The starting design was an antibody Fv that sat across a short helix and the neighbouring loops and strands of Evasin-1, a chemokine-binding protein from the tick Rhipicephalus sanguineus.

Target: EDDEDYGDLGGCPFLVAENKTGYPTIVACKQDCNGTTETAPNGTRCFSIGDEGLRRMTANLPYDCPLGQCSNGDCIPKETYEVCYRRNWRDKKN

Starting design: VH: QVQLVQSGAEVKKPGSSVKVSCKASGYTFTKHFISWVRQAPGQGLEYLGIILPRVQTTNYNEKFKGRVTITADKSTSTAYMELSSLRSEDTAVYYCARDSGDVRTGKNGIDVWGQGTMVTVSS VL: DVVMTQSPLSLPVTLGQPASISCRSSQSVVNRDGYTYLYWFQQRPGQSPRRLIYEGSNRDSGVPDRFSGSGSGTDFTLKISRVEAEDVGVYYCMQSIELPPTFGQGTKLEIK

This is the structural model for those sequences.
């Protein structure tokens, strides 16, 4: 299978959901990479849907995604929402 | 209890339009999608499109190419589907359905259906 | 569009016996992360459809445990371990891996 997995991008990148114009926002404030856990800086904008939530989205549907801010590796919800989309992973990377 | 109640049956002539309503209750209307699906007599199910009511964002089945319009009125918790340029093959029961957008729980997809609205297109 | 093909289209079953319905898709409905975008619905005579199975194999709330879903890739099966009179109706599979979501033709289950 193809290497469109976000994890293949030279390390341990945070997974993102995109707005209508393609602007990315992370969906979790922590990631694990072979025994190393990386956290996004406190205050980083995030969608509180998690990596599993992103992976379950149907590509190109306009989901109403809860916004939050990262705090010590957790995406803390702020009771606001934006429309977000999953990238179509069936297409080849660019 | 989650419930979707649709407007009544309609008889239409070819070339006209129909607008079907779908009133939701028992849940927070703006937190879930509403999808529309139709079923021609003796036939299977066919997806028309979806709306996210909070912001009115839609996605439509391309087969209907601008003949379908889906809207929502947040103040009345009511979604609408309008199909224009009706043809005899548009005769069907039209369903609205709640379509869960909660990807965290894994129960995404259509879960609760309205009772259906029969639309008959005849000359 | 992804084409969903069900087999059989008509399924007469003796009460108390098992039933099995096949659904095949024209391309995989499992994404590269292993998530399955395959659903089963039941439509009893004169009623709206009801979801039975989501994500290929998970029973929805309130669905009896005699219903089970299985499969992977392009081939999926809905099984009823012991058919009851209330199971009469038409069963549909649906994919949502690509827009538009599409349904199989339906399988009409009848008690013979």

A structure prediction model produced all the structures and binding outcomes described here; none was measured. Numbering runs sequentially along each chain. Binder residues are marked heavy or light, and all others belong to the target.

The heavy chain covered the target from Leu61 to Asp64, with heavy Arg54 forming a salt bridge to Asp64 and heavy Val103 lying against Ile49, Met57 and Tyr63. The light chain met the end of the helix at Arg55 and Arg56 and followed the loop out to Leu61.

Changing light tyrosine 37 to phenylalanine gave a design predicted to bind far more tightly. In CDR-L1, the tyrosine had hydrogen-bonded to Arg86 and the backbone of Arg55 and Met57. Without its hydroxyl, the ring rested against Arg56, Met57 and Thr58, suggesting that close nonpolar contact suited this spot better than those bonds did. This became the working design.

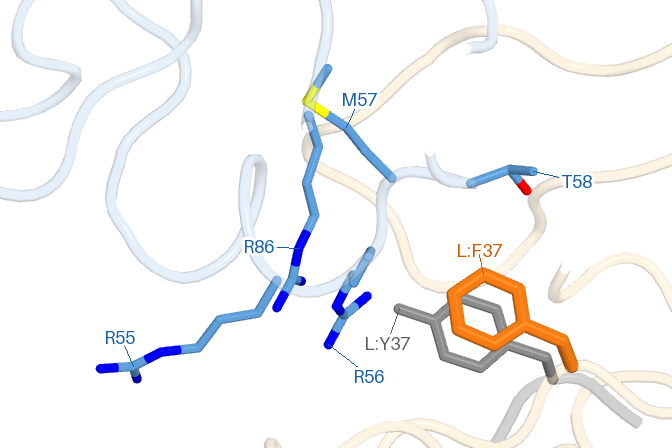
Light tyrosine 37 (gray) to phenylalanine (orange), with target Arg55, Arg56, Met57, Thr58 and Arg86 in blue. In every panel, a dashed line is a polar contact in that particular model; some don't hold up in repeat predictions, and the text doesn't count them.

Heavy leucine 52 to isoleucine, paired with heavy arginine 104 to glutamate, was expected to give a weaker binder, though with some doubt. Heavy Ile52 reached beyond Asp64 to Pro62, Tyr63 and Val83, while heavy Glu104 exchanged contact with Ile49 for a backbone hydrogen bond to Arg56. Heavy Phe33 and heavy Ile50 both left Leu61. The effects could not be separated, and the pair was dropped.

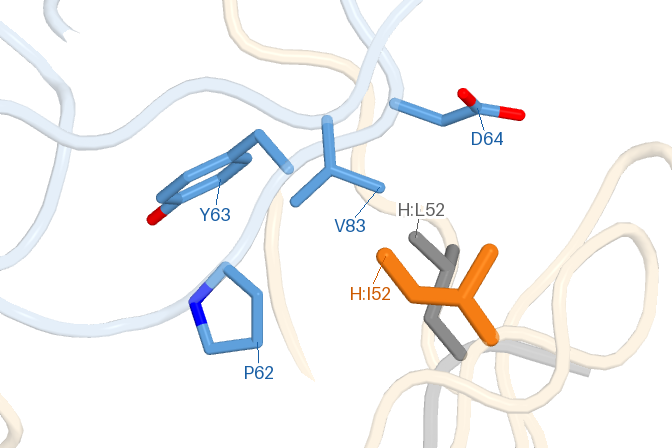
Heavy leucine 52 to isoleucine, with target Pro62, Tyr63, Asp64 and Val83.

A design combining heavy leucine 52 to arginine, light asparagine 31 to glutamine and light arginine 32 to alanine was predicted to bind far more weakly. The old residues had touched Asp64, the Arg55 backbone and Asp91, respectively. The new design could not be placed reliably on the target, leaving no contacts to explain the loss, and it was set aside.

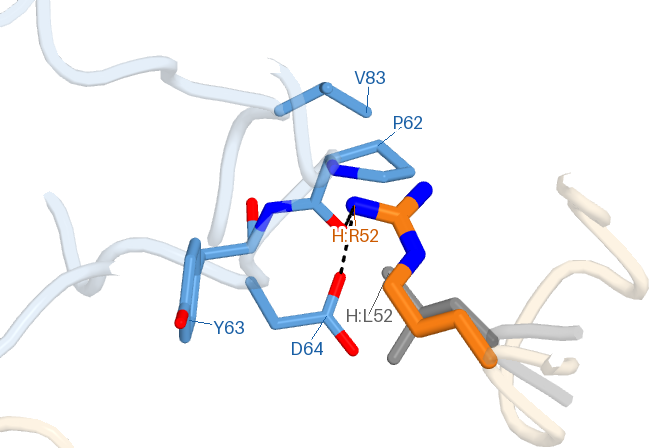
Heavy leucine 52 to arginine, with target Pro62, Tyr63, Asp64 and Val83.

On its own, heavy valine 103 to threonine weakened predicted binding. This CDR-H3 residue stayed against Gly53, Met57 and Tyr63 but lost Ile49. Its new hydroxyl found no hydrogen-bond partner on the target, a plausible cost in a largely nonpolar patch. The working design kept valine.

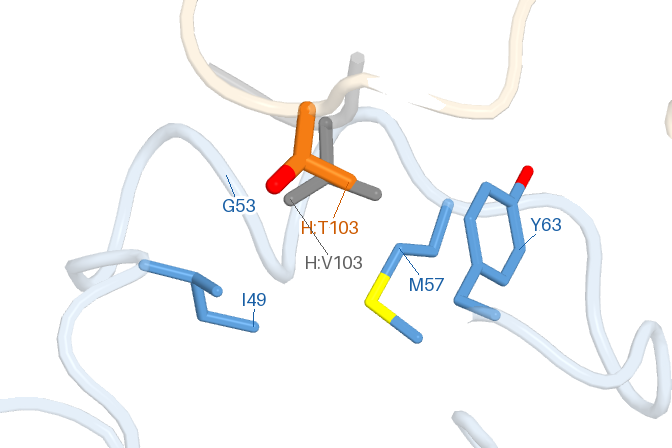
Heavy valine 103 to threonine, with target Ile49, Gly53, Met57 and Tyr63.

Heavy serine 100 to alanine, heavy arginine 104 to glutamate and light arginine 32 to glutamate were together expected to make a weaker binder. Light Glu32 formed salt bridges with Arg86 and Arg90, replacing the arginine's bridge to Asp91. Heavy Glu104 lost Ile49 and only grazed Ser48 and Pro66, which may have outweighed the new charge pairing. Heavy position 100 made no lasting contact in either form. The working design stood.

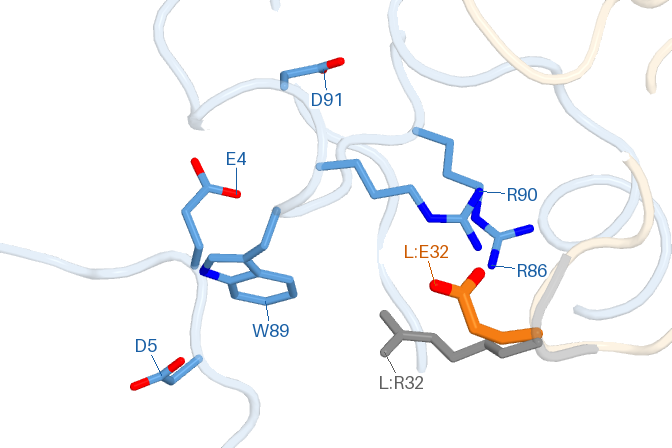
Light arginine 32 to glutamate, with target residues including Arg86, Trp89, Arg90 and Asp91.

With heavy phenylalanine 33 to lysine, heavy valine 103 to threonine and light arginine 32 to glutamate, the next design was predicted to bind more tightly. In CDR-H1, heavy Lys33 gave up the ring's contact with Leu61 but hydrogen-bonded to the Pro62 backbone and stayed against Tyr63. Light Glu32 paired with Arg86. This time heavy Thr103 hydrogen-bonded to the Gly53 backbone and, through its own backbone, to Arg56. A satisfied hydroxyl may have made threonine easier to accommodate, although no single substitution could be credited. All three entered the working design.

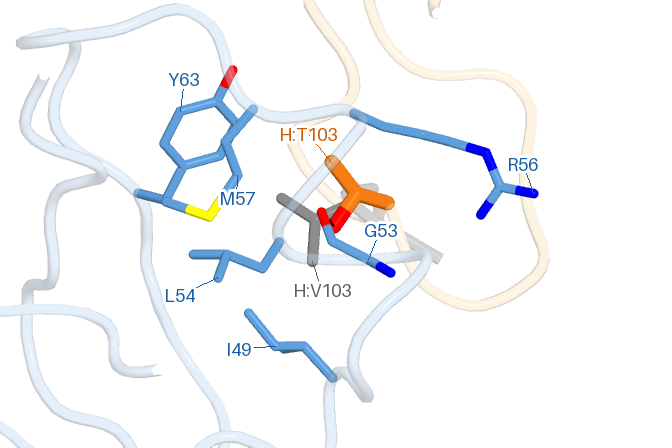
Heavy valine 103 to threonine, with target residues including Gly53, Arg56, Met57 and Tyr63.

Substituting heavy leucine 52 to methionine and light leucine 99 to serine led to far weaker predicted binding. Heavy Met52 traded Val83 for Asp64. In CDR-L3, light Ser99 made a backbone hydrogen bond with Ala59 but lost the leucine's contacts with Thr58, Asn60 and Leu61. Reduced nonpolar coverage was a likely cause, though the salt bridge from light Glu32 to Arg86 also disappeared. Neither substitution was kept.

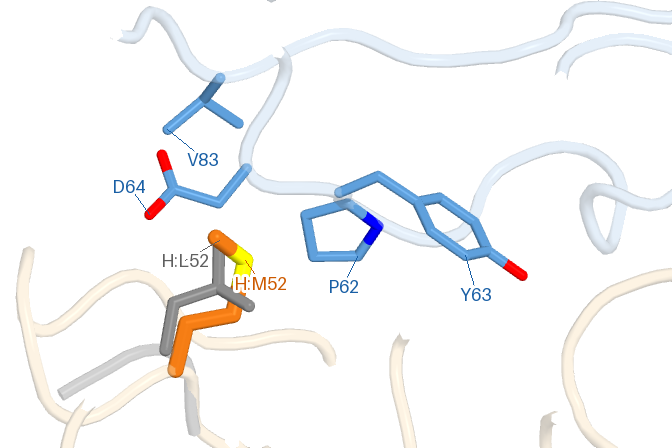
Heavy leucine 52 to methionine, with target Pro62, Tyr63, Asp64 and Val83.

Light leucine 99 to isoleucine alone left predicted binding about the same. The isoleucine held Leu61 but not Thr58 or Asn60, and heavy Asn59 also came to touch Leu61. Either branched hydrophobic side chain seemed adequate here, and the working design was unchanged.

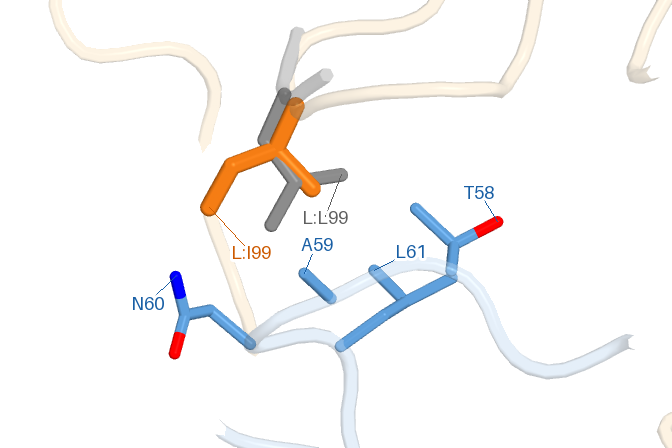
Light leucine 99 to isoleucine, with target Thr58, Ala59, Asn60 and Leu61.

The design carrying heavy asparagine 59 to isoleucine, heavy threonine 103 to tryptophan and light leucine 99 to arginine was expected to be a weaker binder. Heavy Ile59 touched Pro62 as the asparagine had. Heavy Trp103 reached Ile49, Pro66 and the Asp64 backbone but lost the hydrogen bonds to Gly53 and Arg56. Light Arg99 bonded to the Asn60 backbone and brought a charge beside Leu61. The lost bonds or that charge may have cost more than the wider contact returned, and the design was dropped.

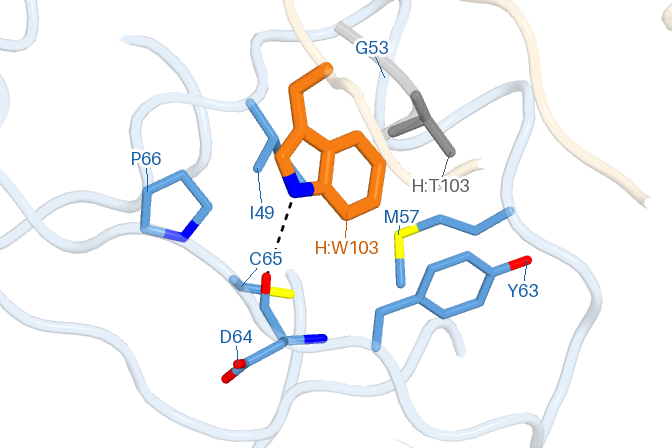
Heavy threonine 103 to tryptophan, with target residues including Ile49, Gly53, Tyr63, Asp64 and Pro66.

In CDR-H2, heavy isoleucine 50 to methionine, heavy leucine 52 to arginine and heavy asparagine 59 to valine produced a design predicted to bind far more weakly. The old side chains had covered Leu61, Pro62, Tyr63 and Val83, and no dependable arrangement of the complex emerged with the new ones. Both designs with heavy Arg52 behaved this way, hinting that a long, charged side chain fitted poorly there, though it was never tried alone. Nothing was carried forward.

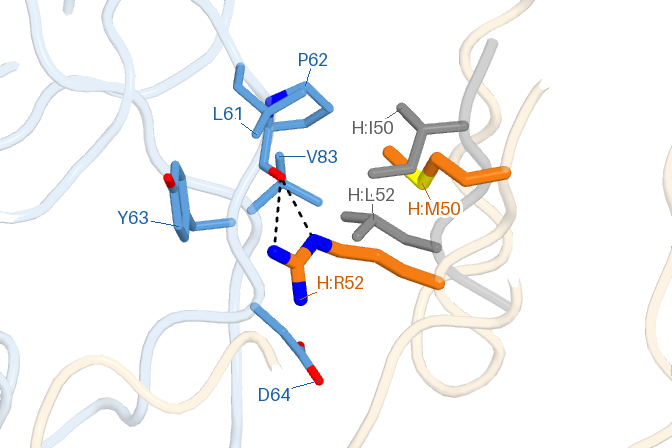
Heavy leucine 52 to arginine and heavy isoleucine 50 to methionine, with target Leu61 to Asp64 and Val83.

When heavy leucine 52 to isoleucine accompanied light leucine 99 to isoleucine, the result was expected to be a stronger binder. Heavy Ile52 added Asp64 while keeping Pro62, Tyr63 and Val83, and light Ile99 lay against Asn60 and Leu61. Nearby, heavy Arg54 gained a hydrogen bond to the Tyr81 backbone, and heavy Thr57 met Val83. Because light Ile99 alone had made little difference, the gain probably came from heavy Ile52 seating its loop better, alone or in concert with that change. Both joined the working design.

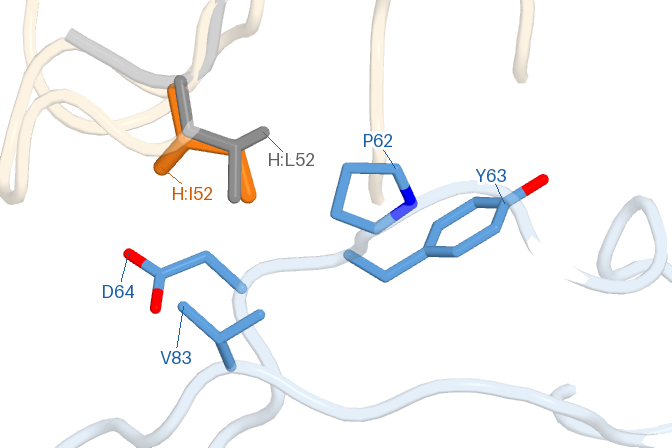
Heavy leucine 52 to isoleucine, beside target Pro62, Tyr63, Asp64 and Val83.

Tried by itself, heavy arginine 104 to glutamate gave a design predicted to bind more weakly. The arginine had touched Ile49 and made a backbone hydrogen bond to Arg56, whereas the glutamate only brushed Asp64, Pro66 and Tyr81. Heavy Thr103 also lost its bonds to Gly53 and Arg56. An acid near Asp64 may have unsettled the loop, despite a new salt bridge from heavy Asp102 to Arg56. The arginine stayed.

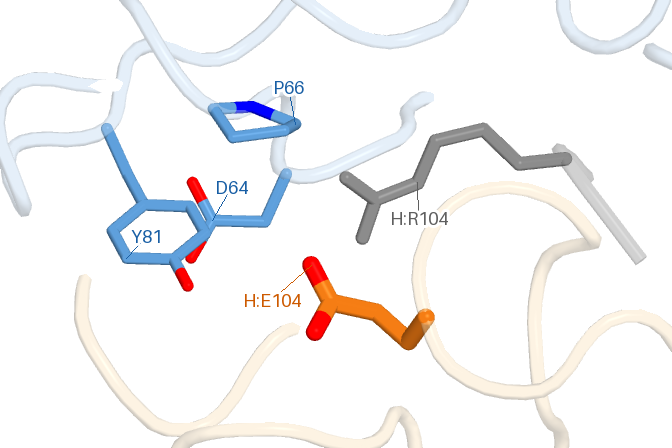
Heavy arginine 104 to glutamate, with the old binder laid onto the new pose beside target Asp64, Pro66 and Tyr81.

Heavy threonine 105 to tryptophan with heavy asparagine 108 to valine made no clear difference to predicted binding. Like the threonine, heavy Trp105 hardly reached Arg56, so its bulk seemed to go unused. Heavy Val108 made firmer contact with Arg56, but light Asp33 lost its salt bridge to Arg55. The pair was not adopted.

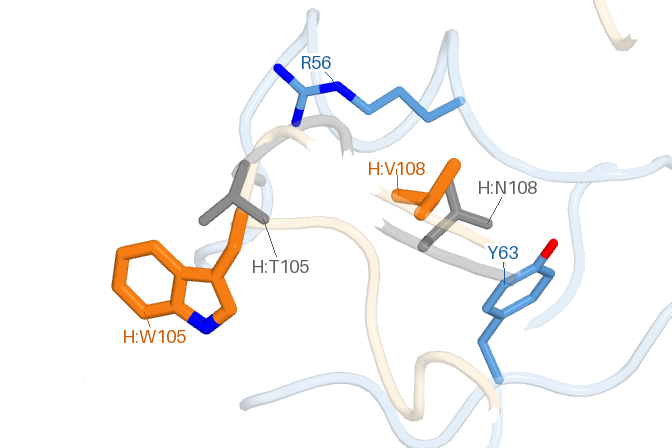
Heavy asparagine 108 to valine and heavy threonine 105 to tryptophan, with target Arg56 and Tyr63.

After light glutamate 98 to tyrosine, the design was predicted to bind about as tightly as before. Both side chains only skimmed Thr58, and the tyrosine also grazed Lys92. CDR-L1 gained contacts with Trp89 and Lys92 while losing salt bridges to Arg55 and Arg86, perhaps an even exchange. The glutamate was retained.

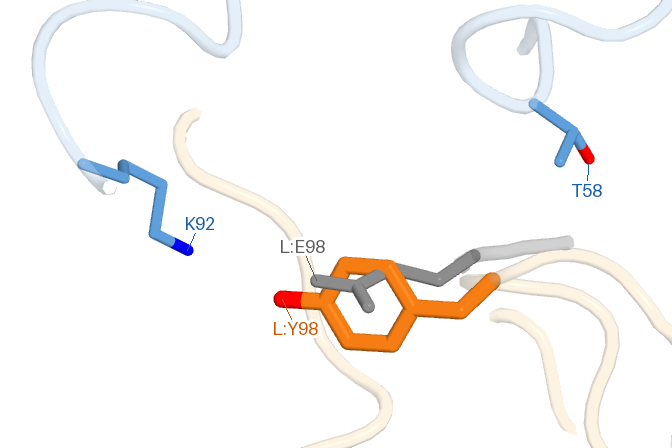
Light glutamate 98 to tyrosine, with target Thr58 and Lys92.

Light glutamate 32 to valine was expected to yield a binder of similar strength. The salt bridge with Arg86 gave way to a simple contact with Asp91, which suggested that this bridge was dispensable. The working design remained as it was.

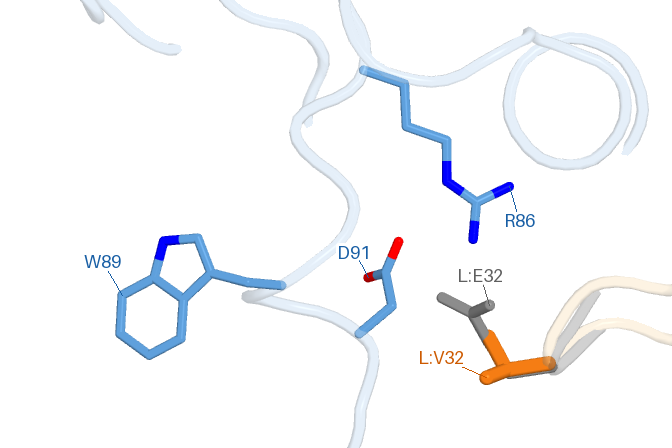
Light glutamate 32 to valine, with target Arg86, Trp89 and Asp91.

Combining light tyrosine 35 to aspartate with light serine 96 to tyrosine weakened predicted binding. Light Asp35 formed a salt bridge with Arg55 in place of the ring's contact with Arg56. Light Tyr96 kept the backbone hydrogen bond to Thr58 and pressed against Thr58 and Leu61. Across the interface, heavy Ile52 lost Val83 and heavy Arg54 lost Tyr81, so the local gains may have shifted the heavy chain out of place. Both substitutions were discarded.

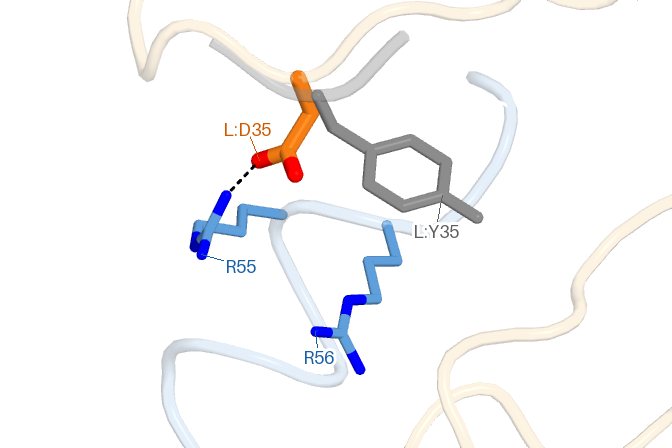
Light tyrosine 35 to aspartate, with target Arg55 and Arg56.

The best design overall differed from the start at heavy Lys33, heavy Ile52, heavy Thr103, light Glu32, light Phe37 and light Ile99. It was predicted to bind far more tightly than the starting design, and its interface was modelled with confidence.

Final design: VH: QVQLVQSGAEVKKPGSSVKVSCKASGYTFTKHKISWVRQAPGQGLEYLGIIIPRVQTTNYNEKFKGRVTITADKSTSTAYMELSSLRSEDTAVYYCARDSGDTRTGKNGIDVWGQGTMVTVSS VL: DVVMTQSPLSLPVTLGQPASISCRSSQSVVNEDGYTFLYWFQQRPGQSPRRLIYEGSNRDSGVPDRFSGSGSGTDFTLKISRVEAEDVGVYYCMQSIEIPPTFGQGTKLEIK

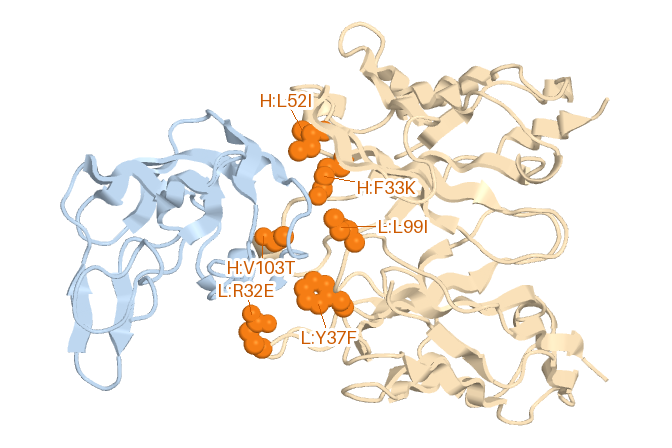
The whole final complex, with the target in pale blue, the binder in pale orange and the side chains that differ from the start as orange spheres.

On the light chain, the predictions favored nonpolar cover for the target stretch from Arg56 to Leu61. The clearest preference was for phenylalanine over tyrosine at light 37, while leucine or isoleucine served at light 99. On the heavy chain they favored isoleucine at heavy 52 against Pro62 to Asp64 and Val83, with heavy Arg54 alongside engaging Asp64 and Tyr81, and arginine at heavy 104 beside Ile49. Heavy Lys33 and heavy Thr103, both hydrogen-bonded to target backbone, were favored as part of a combination, and the threonine was unfavorable alone. Light 32, light 98, heavy 105 and heavy 108 tolerated some variation. The predictions argued against glutamate at heavy 104. Less certainly, since these came in groups, they also disfavored arginine or methionine at heavy 52, serine or arginine at light 99, tryptophan at heavy 103, and light Asp35 together with light Tyr96.